# Minibinder mutants against ADP-ribosylation/crystallin J1

The target was a bacterial protein annotated as ADP-ribosylation/crystallin J1, or possibly one domain of it. Its binding site combined a helical patch of aromatic and aliphatic side chains with loops carrying several charged residues.

Target sequence: METITCYRPTGQKELDLVEASGFKKWPPRLPEQPIFYPVTNEQYAFELTQWNVTDFGKGYVTRFEVNKAFMARYPLKTVGAKGHTEWWIPAEDLDELNENIVGKIEVIGYVE

Starting binder, 79 residues: MRVRILDVRRVEIDGRSYLAVEFIYEEGGRAERRSVYLPYEPASIIRVDAYHALARKYGDIDMEVFDELRRLAMEAYRR

In silico complex, binder last:
Amino acid sequence: METITCYRPTGQKELDLVEASGFKKWPPRLPEQPIFYPVTNEQYAFELTQWNVTDFGKGYVTRFEVNKAFMARYPLKTVGAKGHTEWWIPAEDLDELNENIVGKIEVIGYVE
Amino acid sequence: MRVRILDVRRVEIDGRSYLAVEFIYEEGGRAERRSVYLPYEPASIIRVDAYHALARKYGDIDMEVFDELRRLAMEAYRR
């Protein structure tokens, strides 16, 4: 089984929910947040989580593996600058994404 | 400067406060009128999520431009 490595910058509130799931699941999106945005590389995630540091005093970067066949449904998107690539996962697909995570969601960076 | 603020007003959407911002974005000799709702209330929506949404809407806005847009909008609103 092949996987795609995904990254996500996150804050303490979201990470607490991830931990409560046993590091298995991302929590549901708020109604006004229709898209879940995993990113393709840790450098981009570290850049993004600096805003969590600015706003909340600390930030995290996570890494997780997703079944390649599931991720193939979503084209890669480049926004802003080169290397800033991400997926746009509709919020209604997030439960299915969670079912396709292989292993656990890992915290790979902490900044303050 | 690639961003010039045209108008900022506070609005409430589903019980959450936003700044409704109209601005001019200039790149490569082109200028385009754009709009965005930026979260206003203290940190109910993290800046990362707002950036992703704006970058999805307008593709060519990077993190530096987003920070500048947010700063300019807050300044304009406070006046």

All structures and effects on binding described here were computed by a prediction model, with none measured in an experiment.

In the starting design, the binder's two helices gathered around target Leu48 and Trp51. Salt bridges joined binder Arg16, Arg47 and Asp49 to target Glu32, Asp55 and Arg29, respectively. Every mutation was made in the binder, and each mutant was built from and compared with the running best, initially the starting design.

## p.Tyr18Val + p.Ala55Met

Binder Tyr18, on the second strand, grazed target Glu32, while Ala55, in the first helix, rested against target Val79. Together, the mutations were predicted to weaken binding greatly, and no reliable pose emerged. Methionine may have crowded Val79, or valine may have supported the strand's surroundings poorly, but the effects could not be separated.

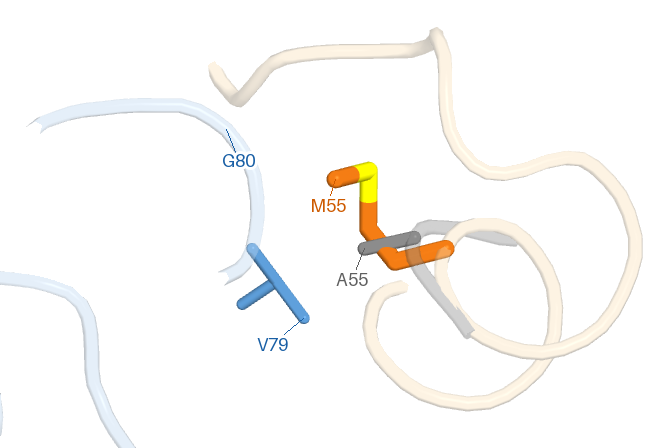
The p.Ala55Met site, with the old side chain in gray, the new one in orange, and target Val79 and Gly80 in blue. Throughout, dashed lines are the polar contacts of just the one model drawn; some don't hold up in repeat predictions, and the text doesn't count them.

## p.Ala43Ile + p.Val48Pro

Binder loop residue Ala43 lightly touched target Phe56, and Val48, in the first helix, sat against target Leu48 and Trp51. This pair was predicted to destabilize the complex severely, leaving the binder's placement uncertain. Proline lacks a backbone amide hydrogen and could have distorted the helix, although the bulkier loop residue may also have contributed.

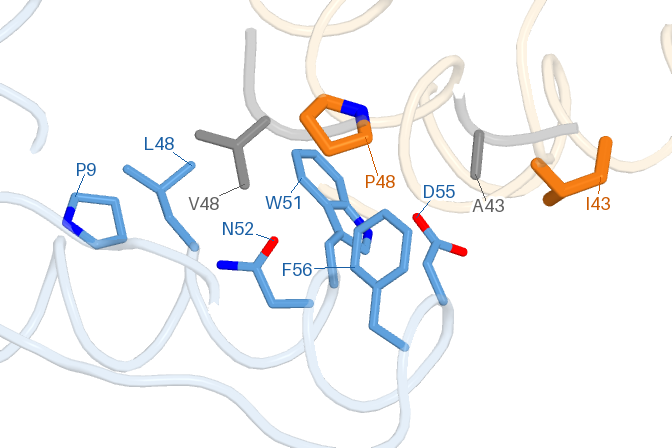
The p.Ala43Ile + p.Val48Pro mutant overlaid on the earlier pose, near target Leu48, Trp51 and Phe56.

## p.Ile46Leu + p.Ala53Leu

Binder Ile46, in the loop before the first helix, leaned on target Phe56, while Ala53, within that helix, just reached target Tyr37. The two leucines were predicted to weaken binding sharply. No dependable interface was modelled, so crowding near Tyr37 and a poorer loop fit both remained possible.

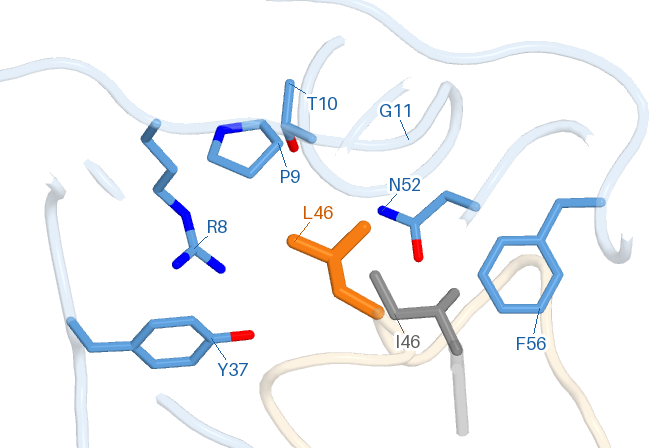
The p.Ile46Leu site, with target residues including Tyr37, Asn52 and Phe56.

## p.Val48Ile

This mutation added one carbon to binder Val48, which contacted target Leu48 and Trp51. It was predicted to destabilize the complex greatly, and the binder had no convincing pose. In this background, the interface may have been unable to adjust to the extra bulk.

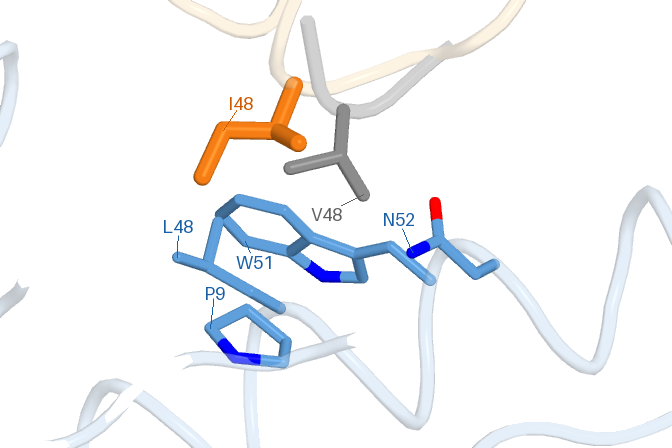
The p.Val48Ile site among target Pro9, Leu48, Trp51 and Asn52.

## p.Asp49Ser

Asp49, in the binder's first helix, formed a salt bridge with target Arg29 and a hydrogen bond with target Gln33. Serine was predicted to weaken binding severely, with no trustworthy pose. Its hydroxyl could still form hydrogen bonds, but probably could not replace a negative charge facing arginine.

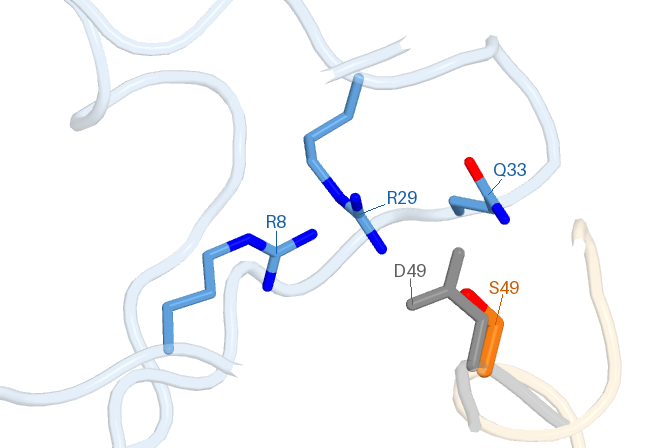
The p.Asp49Ser mutant superimposed on the earlier pose, beside target Arg8, Arg29 and Gln33.

## p.Gly59Leu

Gly59, in the loop between the binder's helices, shared a backbone hydrogen bond with target Gly80. The prediction for leucine was a greatly destabilized complex of uncertain geometry. Glycine permits backbone angles that other residues resist, and this turn may have needed them.

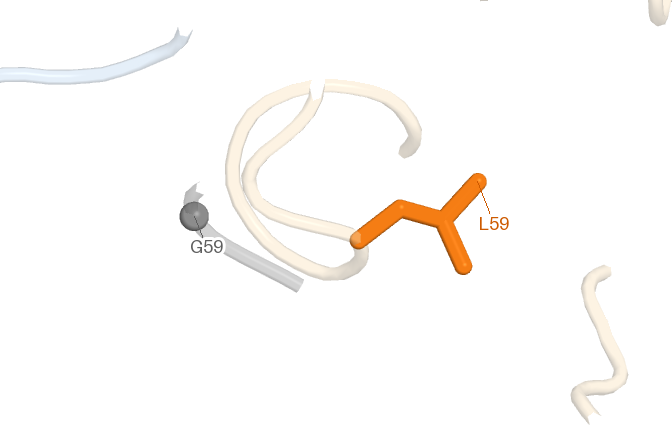
The p.Gly59Leu mutant placed on the earlier pose, with no target residue near enough to draw.

## p.Val48Ala

Alanine shortened binder Val48 where it met target Leu48 and Trp51. Binding was predicted to weaken drastically, and the binder could not be placed reliably. Removing two methyl groups plausibly left a gap against the hydrophobic patch. The starting design remained the running best.

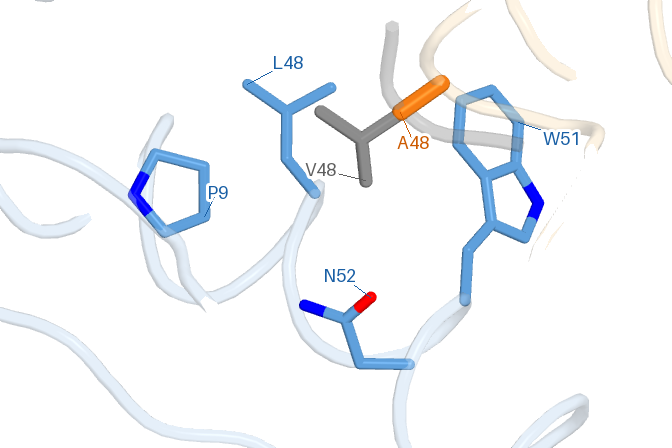
The p.Val48Ala mutant overlaid on the earlier pose, with target Pro9, Leu48, Trp51 and Asn52.

## p.Ile46Ser + p.Val48Ile

Binder Ile46 lay against target Phe56, and binder Val48 against target Leu48 and Trp51. Shrinking the first while enlarging the second was predicted to strengthen binding, and this mutant became the running best.

Ile48 kept both contacts and also reached target Pro9, whereas Ser46 had no consistent partner. Elsewhere, binder Ile45 met target Gln33, and binder His52 gained a hydrogen bond to target Tyr44. Because p.Val48Ile alone had fared badly, serine made the difference in the presence of Ile48, perhaps by letting the loop and helix settle around the larger side chain. Serine was not tried alone, so isoleucine's share of the gain was unknown.

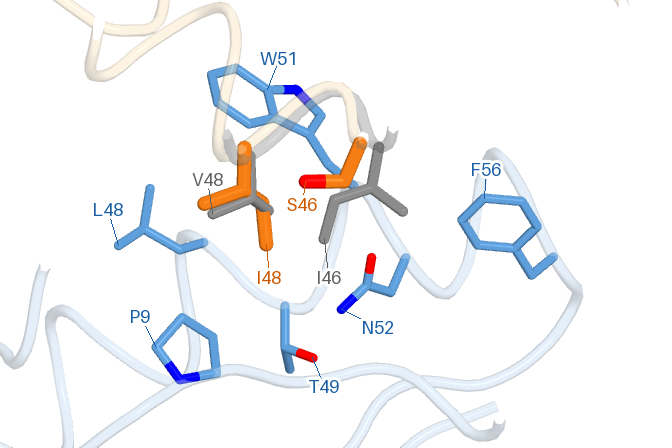
The p.Ile46Ser + p.Val48Ile sites, with target residues including Pro9, Leu48, Trp51 and Phe56.

## p.Ile13Asn + p.Arg47Lys

Ile13, on the binder's first strand, brushed target Glu32. Binder Arg47, in the first helix, lay against target Trp51 and paired with target Asp55. The double mutation was predicted to destabilize the complex severely and gave no credible pose. Lysine kept the charge but lacked arginine's flat guanidinium group, while asparagine made a hydrophobic strand position polar. Either change could have been responsible.

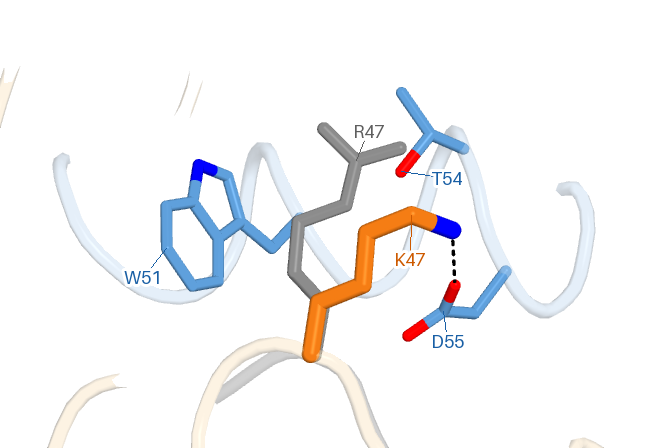
The p.Arg47Lys site beside target Trp51, Thr54 and Asp55.

## p.Tyr18Gly

In the running best, binder Tyr18 both rested against target Glu32 and hydrogen-bonded to it. Removing the side chain was predicted to weaken binding greatly.

Gly18 made no lasting target contact. Binder Arg56 lost its packing with target Tyr37, as did binder Met63 with target Glu47. Binder Asp49 gained packing with target Gln33, binder Arg70 paired with target Asp55, and binder Asp14 no longer sat near the like-charged Glu32, but these changes did not compensate. Such scattered effects suggested that tyrosine helped orient the whole binder.

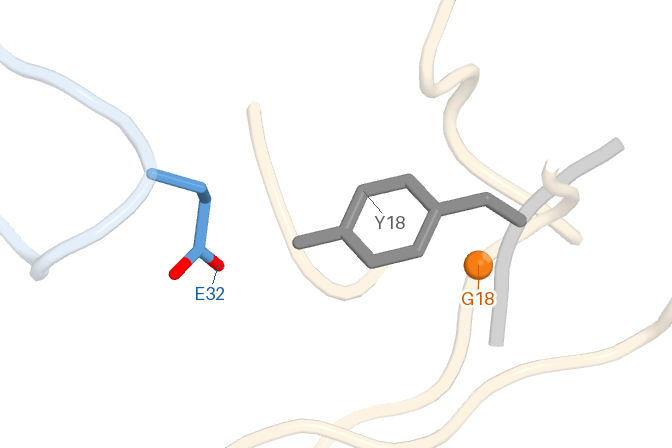
The p.Tyr18Gly site next to target Glu32.

## p.Asp49Trp

Tryptophan replaced binder Asp49, the partner of target Arg29 and Gln33. The complex was predicted to be heavily destabilized, with no well-defined arrangement. The indole removed the charge pair and was probably also too large for this polar site.

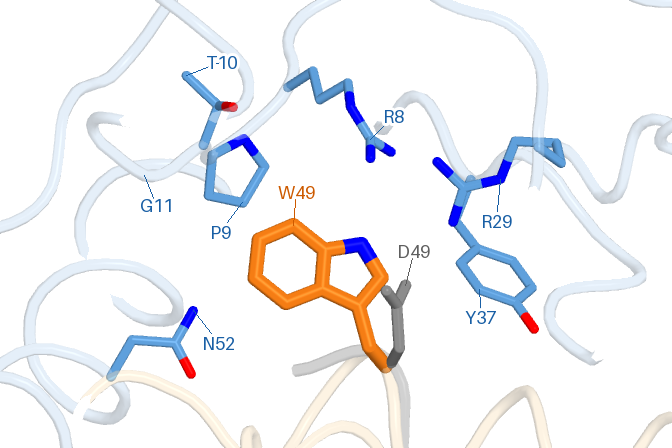
The p.Asp49Trp site, with target residues including Pro9, Arg29 and Tyr37.

## p.Ala20Asp

Ala20, on the binder's second strand, had no persistent contact with the target. Aspartate there was predicted to weaken binding severely, and the pose became unreliable. Interface contacts did not explain this, though a charged residue poorly suited to strands may have disturbed the binder's own fold.

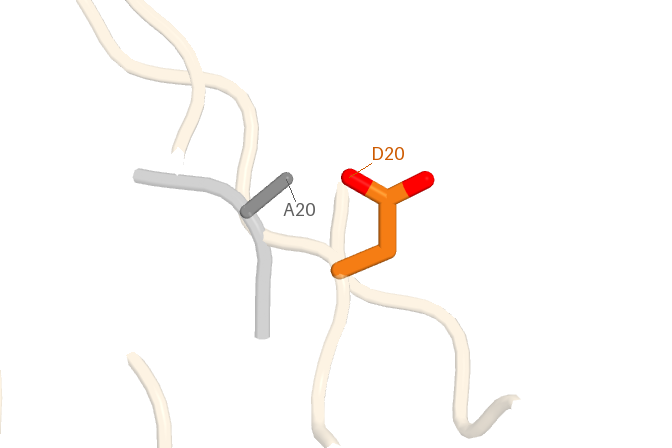
The p.Ala20Asp site, with no target residue within drawing distance.

## p.Asp49Ser with Ser46 and Ile48 present

Binder Asp49 still engaged target Arg29 and Gln33 when serine was tried in this background. Once again, it was predicted to destabilize the complex greatly, without a dependable pose. The nearby changes had apparently not relieved the need for the carboxylate.

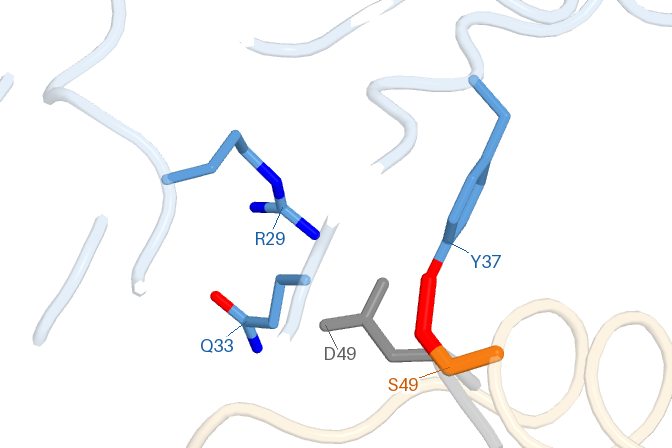
The p.Asp49Ser site with target Arg29, Gln33 and Tyr37.

## p.Met63Leu

Met63, in the binder's second helix, nestled against target Glu47, Leu48 and Trp51. Leucine was predicted to weaken binding. It retained those neighbors and added target His84, while binder Arg47 gained contact with target Thr54, so the contacts alone did not account for the decline. Flexible, unbranched methionine may simply have fitted the surface more closely.

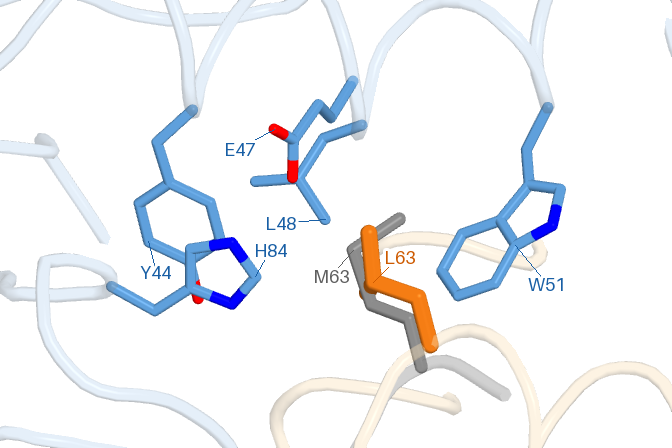
The p.Met63Leu site among target Tyr44, Glu47, Leu48, Trp51 and His84.

## p.Tyr18Arg + p.Met63Phe

Binder Tyr18 hydrogen-bonded to target Glu32, and binder Met63 contacted target Glu47, Leu48 and Trp51. Replacing both was predicted to weaken binding drastically. With no reliable pose, there was no evidence that arginine paired with Glu32. Losing the tyrosine ring, introducing a rigid phenyl ring near Trp51, or both could have caused the decline.

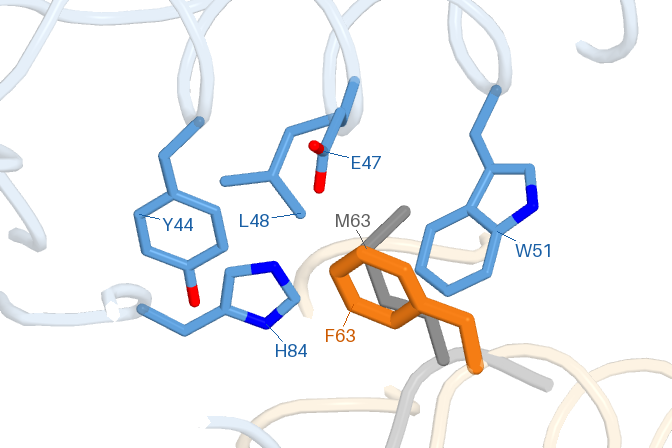
The p.Met63Phe site facing target Tyr44, Glu47, Leu48, Trp51 and His84.

## p.Ile48Asn

Binder Ile48 sat against target Pro9, Leu48 and Trp51. Asparagine was predicted to destabilize the complex severely, leaving its geometry unresolved. An amide among these nonpolar groups would probably have shed water without finding enough replacement hydrogen bonds.

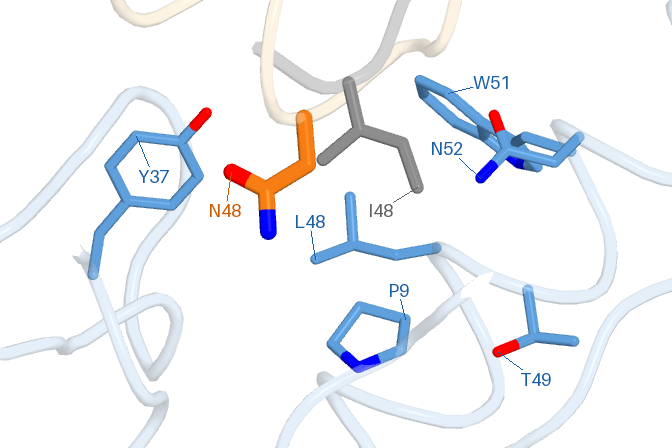
The p.Ile48Asn site, with target residues including Pro9, Leu48 and Trp51.

## p.Asp14Asn

Binder loop residue Asp14 held its negative charge close to that of target Glu32. Its neutral counterpart was predicted to strengthen binding. Asn14 formed a hydrogen bond to Glu32, so a likely repulsion had become an attraction with almost no change in size. The mutation joined p.Ile46Ser + p.Val48Ile in the running best.

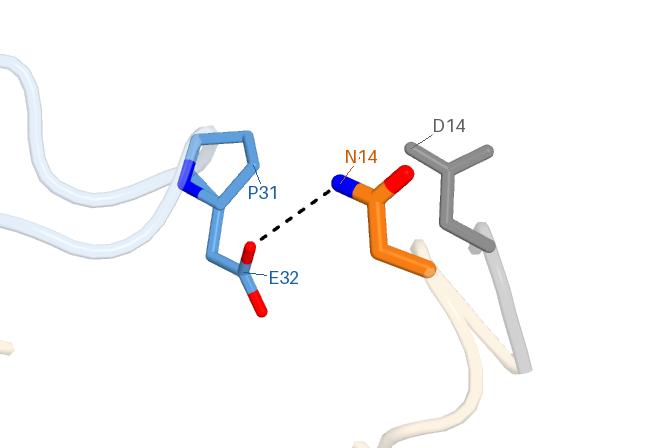
The p.Asp14Asn site beside target Pro31 and Glu32.

## p.Asp49Ile + p.Ile61Val

Binder Asp49 engaged target Arg29 and Gln33, while Ile61, in the loop between the binder's helices, skimmed target Gly80. These mutations were predicted to weaken binding greatly, and no clear pose was obtained. Loss of the salt bridge would fit the other Asp49 mutants, although a contribution from valine could not be excluded.

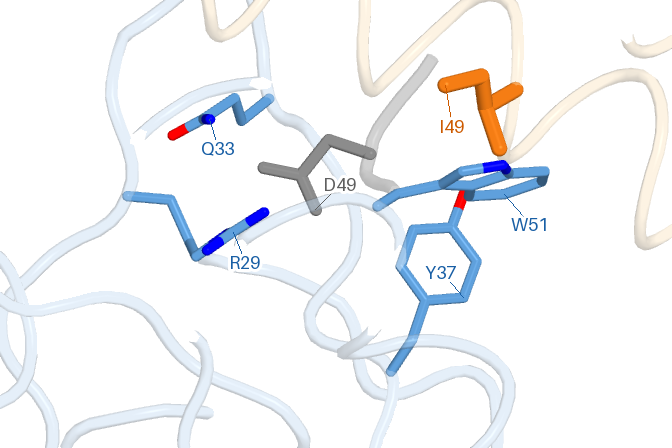
The p.Asp49Ile site superimposed on the earlier pose, with target Arg29, Gln33, Tyr37 and Trp51.

## p.Arg70Tyr

Arg70, in the binder's second helix, had no regular partner on the target. Tyrosine was predicted to stabilize the complex and was carried forward.

Tyr70 itself only grazed target Asp55. Elsewhere, binder Ile13 settled against target Glu32, and binder Ser46 hydrogen-bonded to target Asn52. Binder Asp49 exchanged its hydrogen bond to target Gln33 for packing, while binder His52 lost its hydrogen bond to target Tyr44 and its packing with target Glu86. The benefit may have come from a small repositioning of the binder, since no single contact clearly explained it.

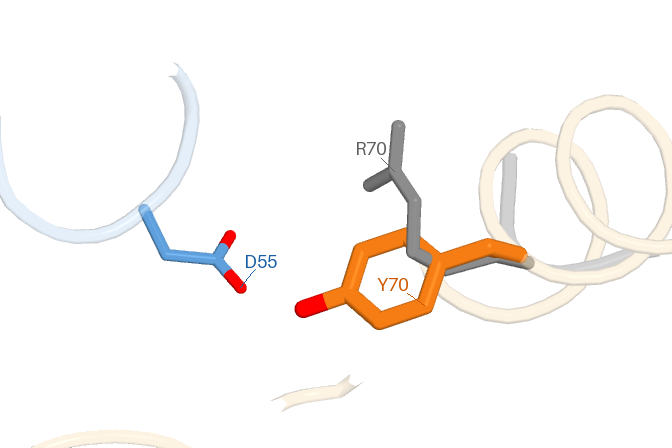
The p.Arg70Tyr site near target Asp55.

## p.Asp14Asn + p.Ile46Ser + p.Val48Ile + p.Arg70Tyr

The best design overall carried these four mutations, which together were predicted to strengthen binding greatly relative to the start and gave a confidently modelled interface.

Final binder sequence: MRVRILDVRRVEINGRSYLAVEFIYEEGGRAERRSVYLPYEPASISRIDAYHALARKYGDIDMEVFDELYRLAMEAYRR

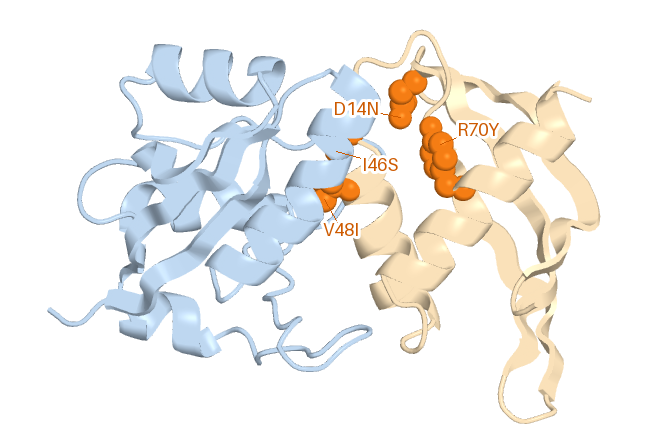
The whole final complex, with the target in pale blue, the binder in pale orange, and side chains that differ from the start as orange spheres.

The predictions favored a closely fitted hydrophobic center around target Leu48 and Trp51, supplied by binder Ile48, Tyr51, Met63 and Phe66. Isoleucine at binder position 48 was favored alongside Ser46 but not Ile46, and methionine was preferred to leucine at 63. Beside this center, binder His52 and Arg56 covered target Tyr37, and binder Ala55 met target Val79, although none was varied alone.

Around that center, the predictions favored complementary polar groups. Binder Asp49 faced target Arg29, and every mutant lacking it fared far worse, while binder Arg47 paired with target Asp55. Target Glu32 was best served by a positive charge from binder Arg16 and neutral hydrogen-bond donors from Asn14 and Tyr18. At peripheral binder position 70, tyrosine was preferred to arginine.

In the binder, the predictions argued against an acid near target Glu32, a very small or polar residue at 48, removal of the Tyr18 side chain, aspartate at 20, and leucine in place of Gly59.